Scientist: The target is peptide deformylase from the Rhizobium/Agrobacterium group: MTVLQIVFKPQPVLREKSTEIEEINDEIKKLAADMLDTMHESKGVGLAAVQVGIAKRLIVIDIPKQDEERTPMVLVNPEILASSEKRSFFREGCLSIPGIMADIDRPSEVTIQYRDLDGTRRVINASGVLATCLQHEIDHLNGVLFTDYLETY

The starting design is a 65-residue minibinder: RIYVLFDGELFEYRSLSDDEIDEIIALQYEIFKKEFKGMSEEEIMREMLKYLTEEMMKLEKFPNF

Co-folded model of the target and the binder:
Amino acid sequence: MTVLQIVFKPQPVLREKSTEIEEINDEIKKLAADMLDTMHESKGVGLAAVQVGIAKRLIVIDIPKQDEERTPMVLVNPEILASSEKRSFFREGCLSIPGIMADIDRPSEVTIQYRDLDGTRRVINASGVLATCLQHEIDHLNGVLFTDYLETY
Amino acid sequence: RIYVLFDGELFEYRSLSDDEIDEIIALQYEIFKKEFKGMSEEEIMREMLKYLTEEMMKLEKFPNF
Repeated sequence: MTVLQIVFKPQPVLREKSTEIEEINDEIKKLAADMLDTMHESKGVGLAAVQVGIAKRLIVIDIPKQDEERTPMVLVNPEILASSEKRSFFREGCLSIPGIMADIDRPSEVTIQYRDLDGTRRVINASGVLATCLQHEIDHLNGVLFTDYLETY
Repeated sequence: RIYVLFDGELFEYRSLSDDEIDEIIALQYEIFKKEFKGMSEEEIMREMLKYLTEEMMKLEKFPNF
């Protein structure tokens, strides 16, 4: 079990565009496991590799389900294929922006493609908190923070 | 709405600039640095994240993405 150091805004790495993972090797599998440990230790439900200082297109998600055990997801090279016209607000926080939360308007549903750690291509349709979480974490891979959506007066 | 937990109190804002957010994070860190003299920067950051996350969870169920 290795808990990685989460980087906070305004660390410059958070603004980097993360690079695609060409090969899912033991290094990537170890990184994913360490990210899950780090996310769980910090009581987060999502984490992007860039948040631990590694600008690679890898995210982990583990959203608690009512009356079920956790079912963690590891997503390599995730990509939004489609998003709904219908939008909804979710109150978002970020492990890299501690103590700040905001109501963020996003598409309610998204279709995502990715590879799992076995290299298998997956396509899923997500809604609710999972849809928001996926969009939040994929934004991290593009150097976008949820606070970028806030109005300025 | 923007919600900021700072020094044990919850503040509401209609807007915050990127620079203002950076300053809030820096001020939070200075508070924790004073509380945890002798800890490394990484340890202080972990304690800061732990505390703020736990306090926000007490107020409402807020997922940290």

How does it sit?

Colleague: Every structure and binding outcome here is predicted, and none is measured. The binder's first strand pairs with the backbone of target G99 and M101. Its first helix lies against target K9, and its second covers target F8, L95 and P98. Its tail ends with F65 among target V45, E92, C133 and H136.

Scientist: Call the best design so far the template. Which way does predicted affinity move with the binder replacements D22W, E42F and L49I?

Colleague: Sharply downward. In the first helix, W22 loses the salt bridge to target K9. In the second, F42 and I49 keep their contacts and add others. The lost charge pair may matter, but no replacement is isolated.

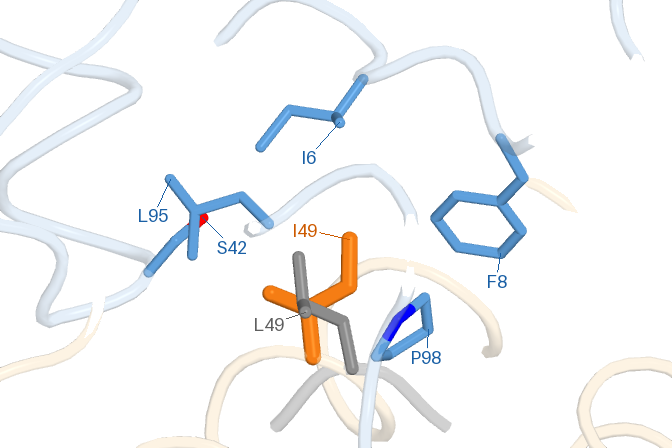
L49I near target I6, F8 and L95, with the old side chain gray, the new one orange and target residues blue. The close-ups each come from a single predicted structure, whose polar contacts are dashed; a bond that most other predictions lack is treated as absent in the text.

Scientist: In what direction, if any, would D18N with L49P move binding?

Colleague: Far downward, by prediction. N18 hydrogen-bonds to target K9 but gives up the salt bridges to target K9 and R15. P49 leaves target L95, and proline probably strains the helix.

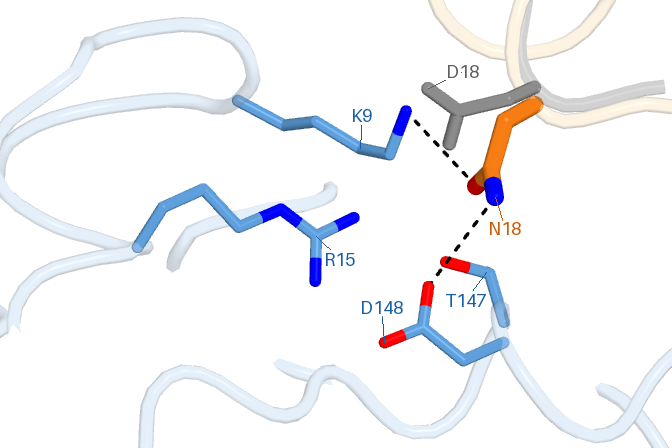
D18N beside target K9, R15 and D148.

Scientist: Evaluate the effect of T53Q on affinity.

Colleague: No discernible effect is predicted. T53 only grazes the target, while Q53 hydrogen-bonds to the backbone of target S42 and meets target L95. Binder N64 loses its own contact there, perhaps offsetting the gain.

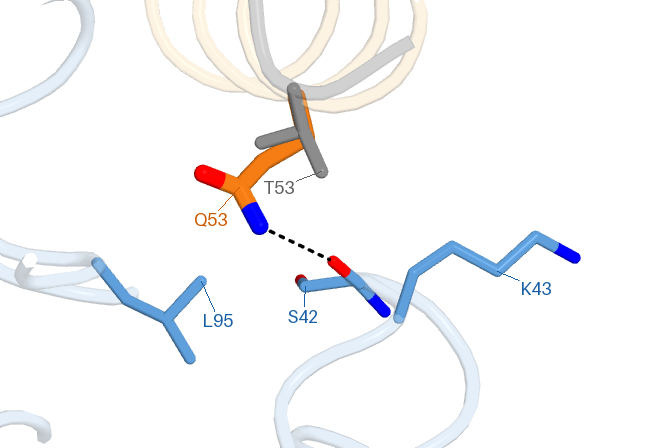
T53Q with target S42, K43 and L95.

Scientist: Which direction does affinity take with V4I and D22S?

Colleague: Downward, in the model. I4 rests on target I100 as valine does. S22 still touches target P10 but cannot form a salt bridge with target K9, again suggesting that the charge matters.

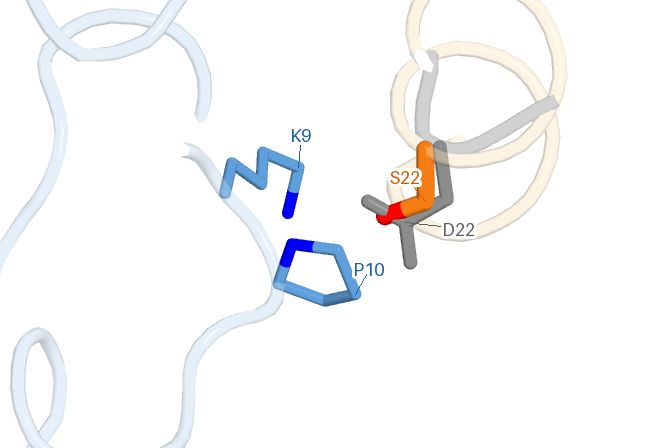
D22S beside target K9 and P10.

Scientist: Where, if anywhere, would R14V, Q28F and L49M move binding?

Colleague: Steeply downward, as computed. Position 14 stays out of contact, and F28 reaches target G99. M49 trades target L95 for S42 and P98, while binder M48 comes off target F8. Disturbing this hydrophobic patch may be the cost.

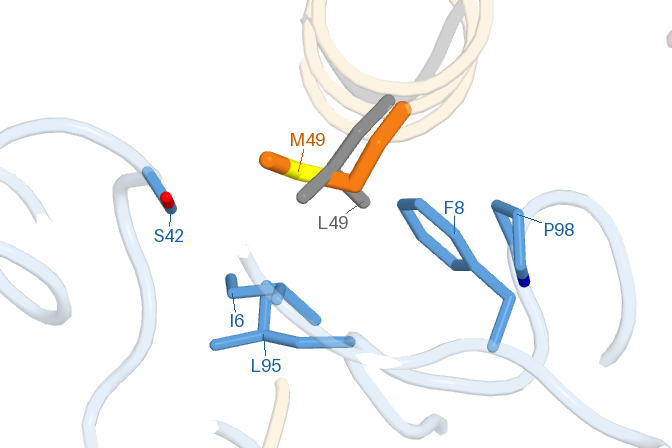
L49M among target F8, S42, L95 and P98.

Scientist: What is the effect of D18H, E54D and F65E?

Colleague: Predicted affinity decreases. H18 loses both salt bridges, and E65 has no lasting hold on the pocket that phenylalanine fills, which presumably prefers a nonpolar group. A new salt bridge from D54 to target K43 does not rescue the mutant.

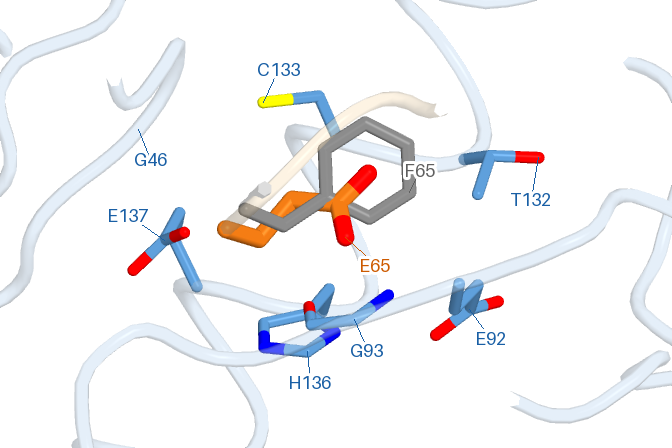
F65E with target E92, C133 and H136.

Scientist: Which way does affinity go with R14V, D22M and I25M?

Colleague: Downward, by prediction. V14 makes no stable contact, and M25 retains isoleucine's partners, target K9 and I97. The likelier cause is two lost salt bridges, from position 22 to target K9 and from D18 to target R15.

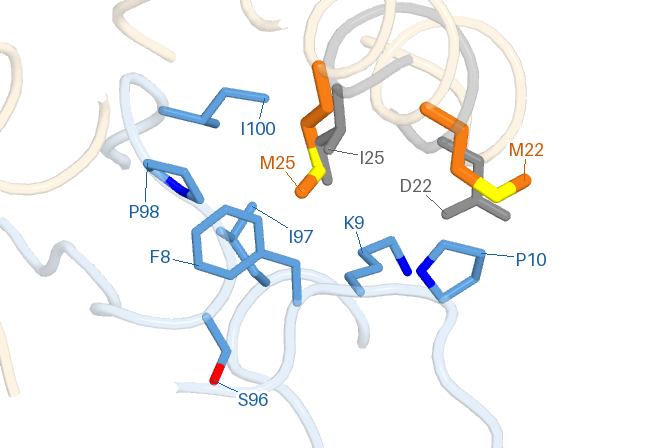
I25M and D22M near target K9, P10 and I97.

Scientist: Would E54R with E60K shift binding in either direction?

Colleague: Modelled binding stays about where it is. The glutamates only brush target K43 and R91, and their replacements make no persistent contact, so there seems little to lose. The starting design remains the template.

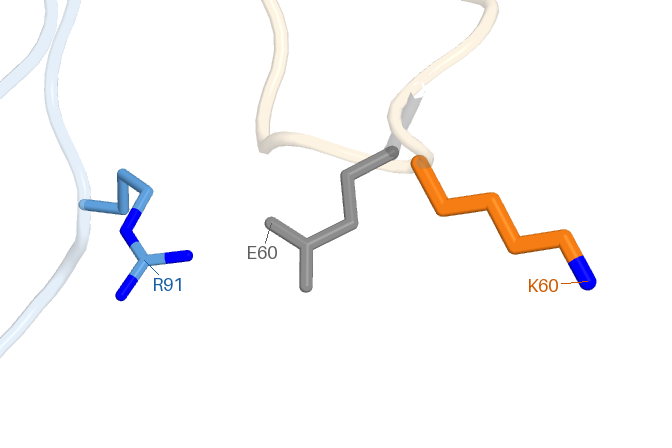
E60K near target R91.

Scientist: Assess the effect of I2V and F65M.

Colleague: Predicted affinity increases, and this mutant becomes the template. V2 keeps target L150 and adds A102. M65 touches fewer pocket residues than the ring, but keeps target E92, C133 and H136, and its backbone hydrogen-bonds to target Q51. Flexible methionine may seat the tail better, though either replacement could be responsible.

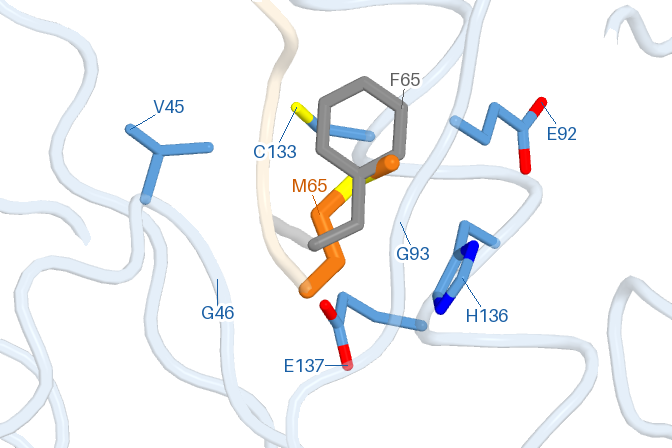
F65M among target E92, G93, C133 and H136.

Scientist: Which direction does affinity move with Y3D, L5T and M56I?

Colleague: Essentially nowhere, as computed. D3 swaps tyrosine's packing and side-chain hydrogen bond for a salt bridge to target R91, and I56 still covers target G99 and M101. D3 and T5 preserve the strand's backbone pairing, which may explain the tolerance.

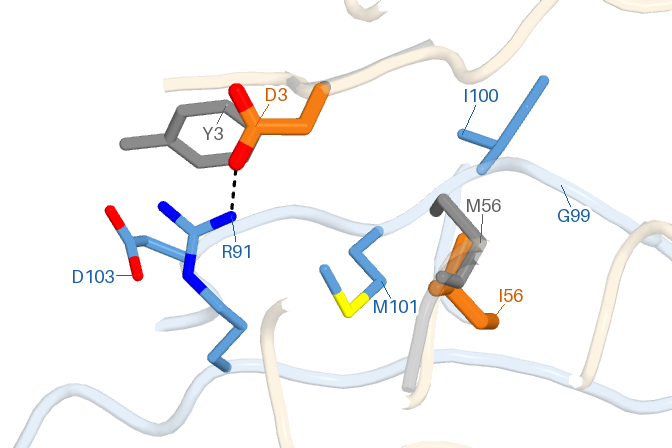
Y3D and M56I with target R91, G99 and M101.

Scientist: In what direction, if any, would L16F, D18P and E42I move binding?

Colleague: Far downward, in the model. F16 skims the target just as leucine does, and I42 stays against target Q5. P18 loses the salt bridges to target K9 and R15, making it the main suspect.

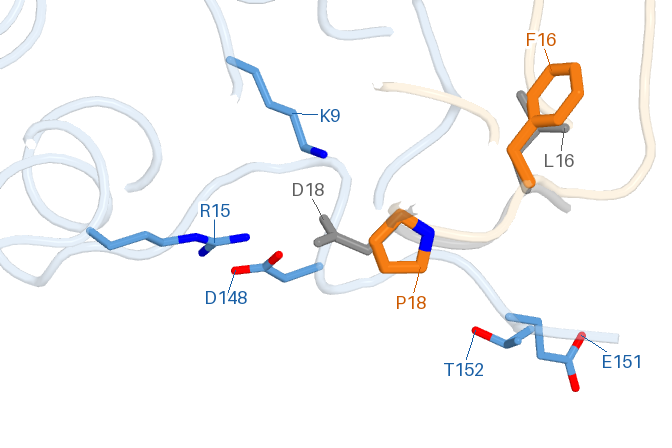
D18P and L16F near target K9, R15 and E151.

Scientist: Evaluate R1K, R14K and M45Q.

Colleague: Expected affinity hardly changes. K1 keeps the backbone hydrogen bond to target D103, and position 14 remains unengaged. Q45 lies on target F8 as methionine does, adding a hydrogen bond to target Q5 without evident benefit.

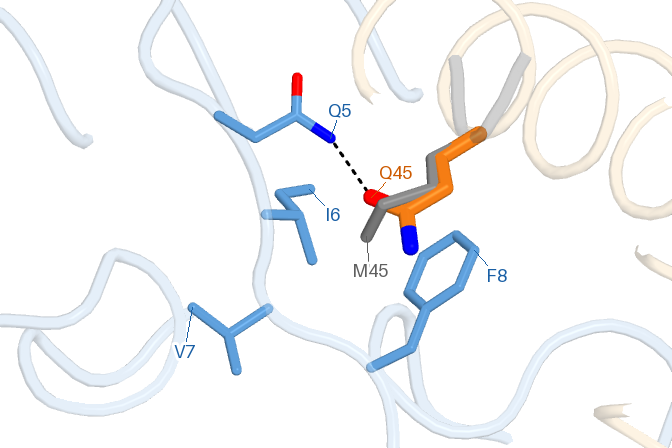
M45Q beside target Q5 and F8.

Scientist: Which way does affinity move with P63I?

Colleague: Upward, by prediction, so it joins the template. Proline in this tail position packs against target V129. Isoleucine also reaches target F90 and T132, and adds a backbone hydrogen bond with target R91, plausibly through the amide hydrogen that proline lacks. Binder N64 shifts from target C94 and L95 toward S42, K43 and G44.

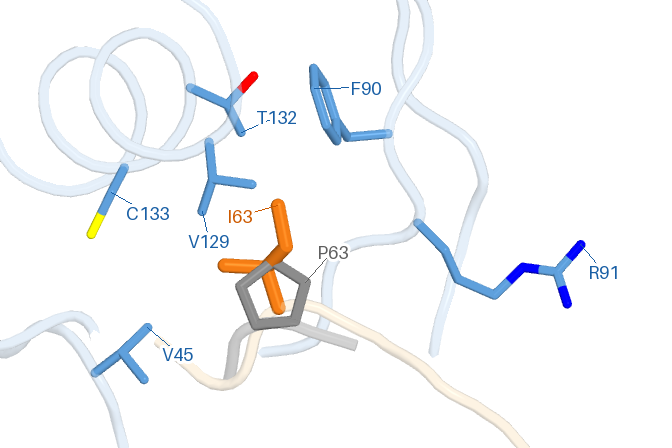
P63I among target F90, R91, V129 and T132.

Scientist: Where, if anywhere, would R1M, E23R and L52N take binding?

Colleague: It is predicted to stay put. M1 bonds to target D103 through its backbone, so the side chain probably matters little. Position 23 remains off the interface, and N52 keeps leucine's contacts with target P98 and G99.

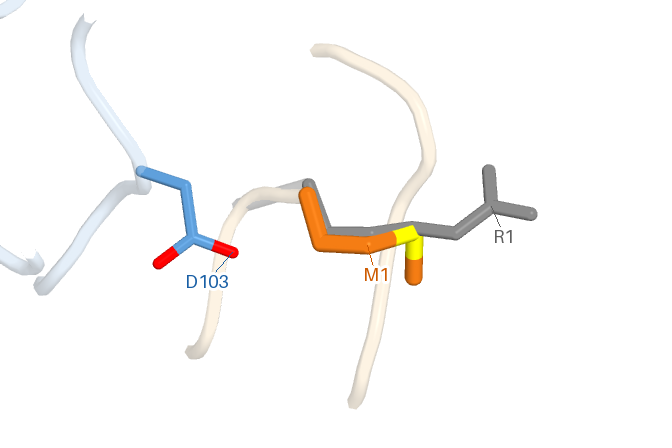
R1M beside target D103.

Scientist: What effect does E60M have?

Colleague: None discernible in computed affinity. This loop residue exchanges its salt bridge with target R91 for packing against it, and still touches target M101. The trade looks even, and the template is unchanged.

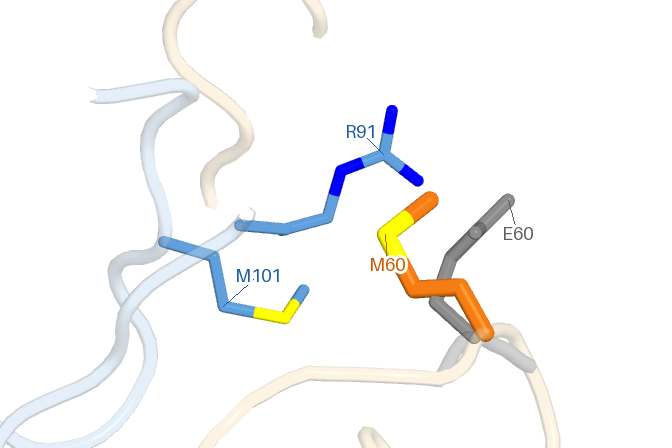
E60M with target R91 and M101.

Scientist: Which direction does affinity take with L5M, Q28N and E60M together?

Colleague: Upward, in the model, and all three enter the template. M5 adds packing to its backbone bond with target G99, position 28 has no regular partner before or after, and M60 makes the same trade. Since E60M alone is neutral, the gain presumably involves the other replacements.

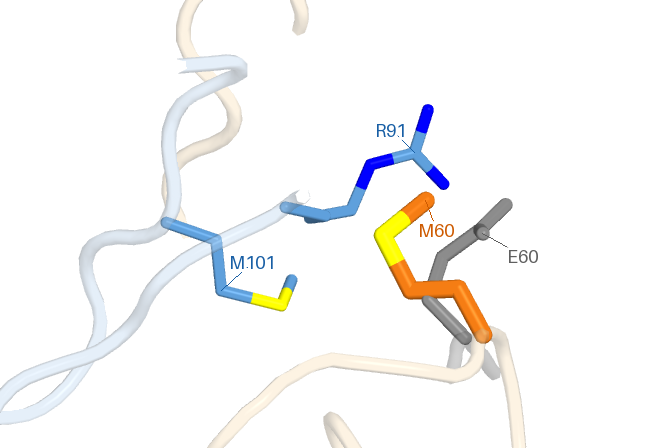
E60M in this mutant, beside target R91 and M101.

Scientist: In what direction, if any, would I25Y and M57D move binding?

Colleague: Sharply downward, by prediction. Y25 leaves target I97 for F8, perhaps because the ring is too bulky. D57 loses methionine's contact with target K43 despite its complementary charge, and binder E54 loses the salt bridge it has there in the template.

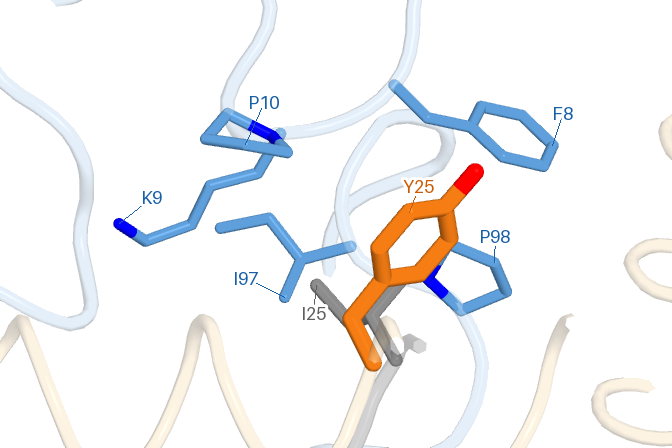
I25Y near target F8, K9 and I97.

Scientist: Assess M57W with F62T.

Colleague: Modelled affinity decreases. W57 also lets go of target K43. T62 keeps target R91 and M101 but exchanges G93 for E92, while binder I63 loses its backbone bond to target R91. Either site could account for the drop.

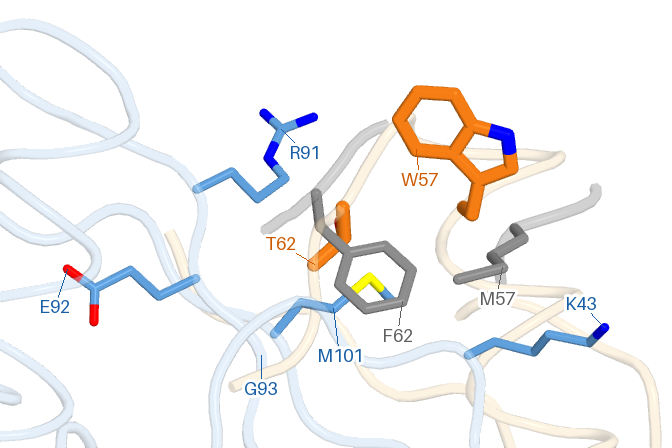
F62T and M57W with target K43, R91 and M101.

Scientist: Which way does affinity go with E54W and M65Y?

Colleague: Steeply downward, as computed. W54 forfeits the salt bridge to target K43. Y65 touches more of the pocket but loses the backbone hydrogen bond to target Q51. Position 54 tolerates arginine in an earlier template, which hints at tyrosine as the problem, although that template has no bridge there to lose.

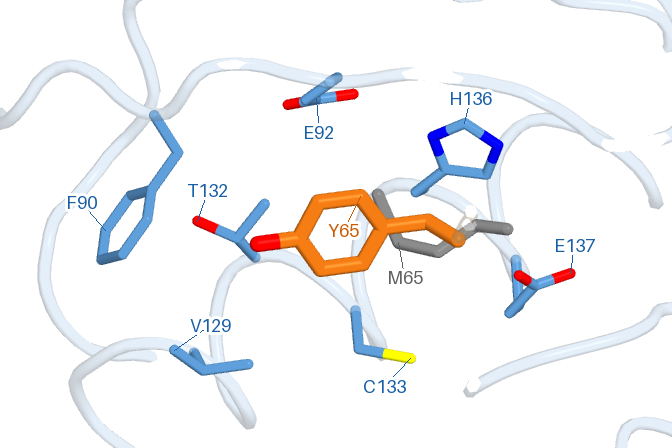
M65Y among target E92, T132, C133 and H136.

Scientist: Which design is best overall?

Colleague: The one carrying I2V, L5M, Q28N, E60M, P63I and F65M. It has a confidently modelled interface and is predicted to bind far better than the start: RVYVMFDGELFEYRSLSDDEIDEIIALNYEIFKKEFKGMSEEEIMREMLKYLTEEMMKLMKFINM

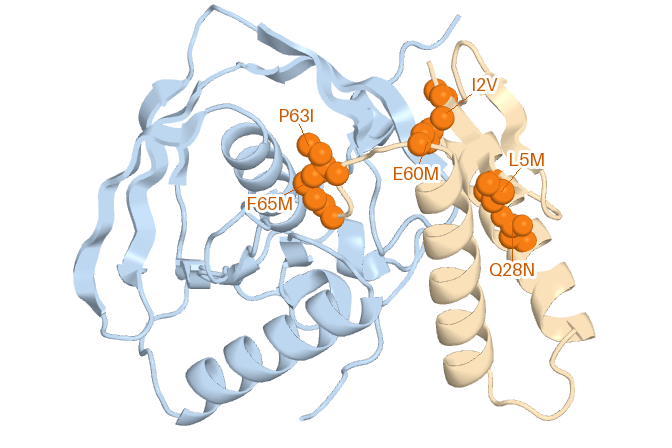
The final complex, with the target pale blue, the binder pale orange and side chains that differ from the start as orange spheres.

Scientist: So what does this target want from a binder?

Colleague: The predictions favor a tail that combines backbone hydrogen bonds with nonpolar packing. Isoleucine at 63, against target F90, V129 and T132, is the only gain traced to a single replacement. Methionine at 65 appears to suit the pocket by target C133 and H136, whereas mutants with glutamate or tyrosine there fare worse.

They also favor aspartates at binder 18 and 22, facing the positive patch of target K9 and R15. Every mutant that removes either one falls behind. Binder I25, L49, M57 and F62 seem best kept as they are, since even hydrophobic substitutes at the first three accompany losses. The first strand accepts varied side chains while its backbone stays paired with target G99 and M101.

The predictions discourage proline in the helices and large aromatics at 25 or 57, though these warnings come from combined replacements. Extra contacts alone do not ensure stronger predicted binding.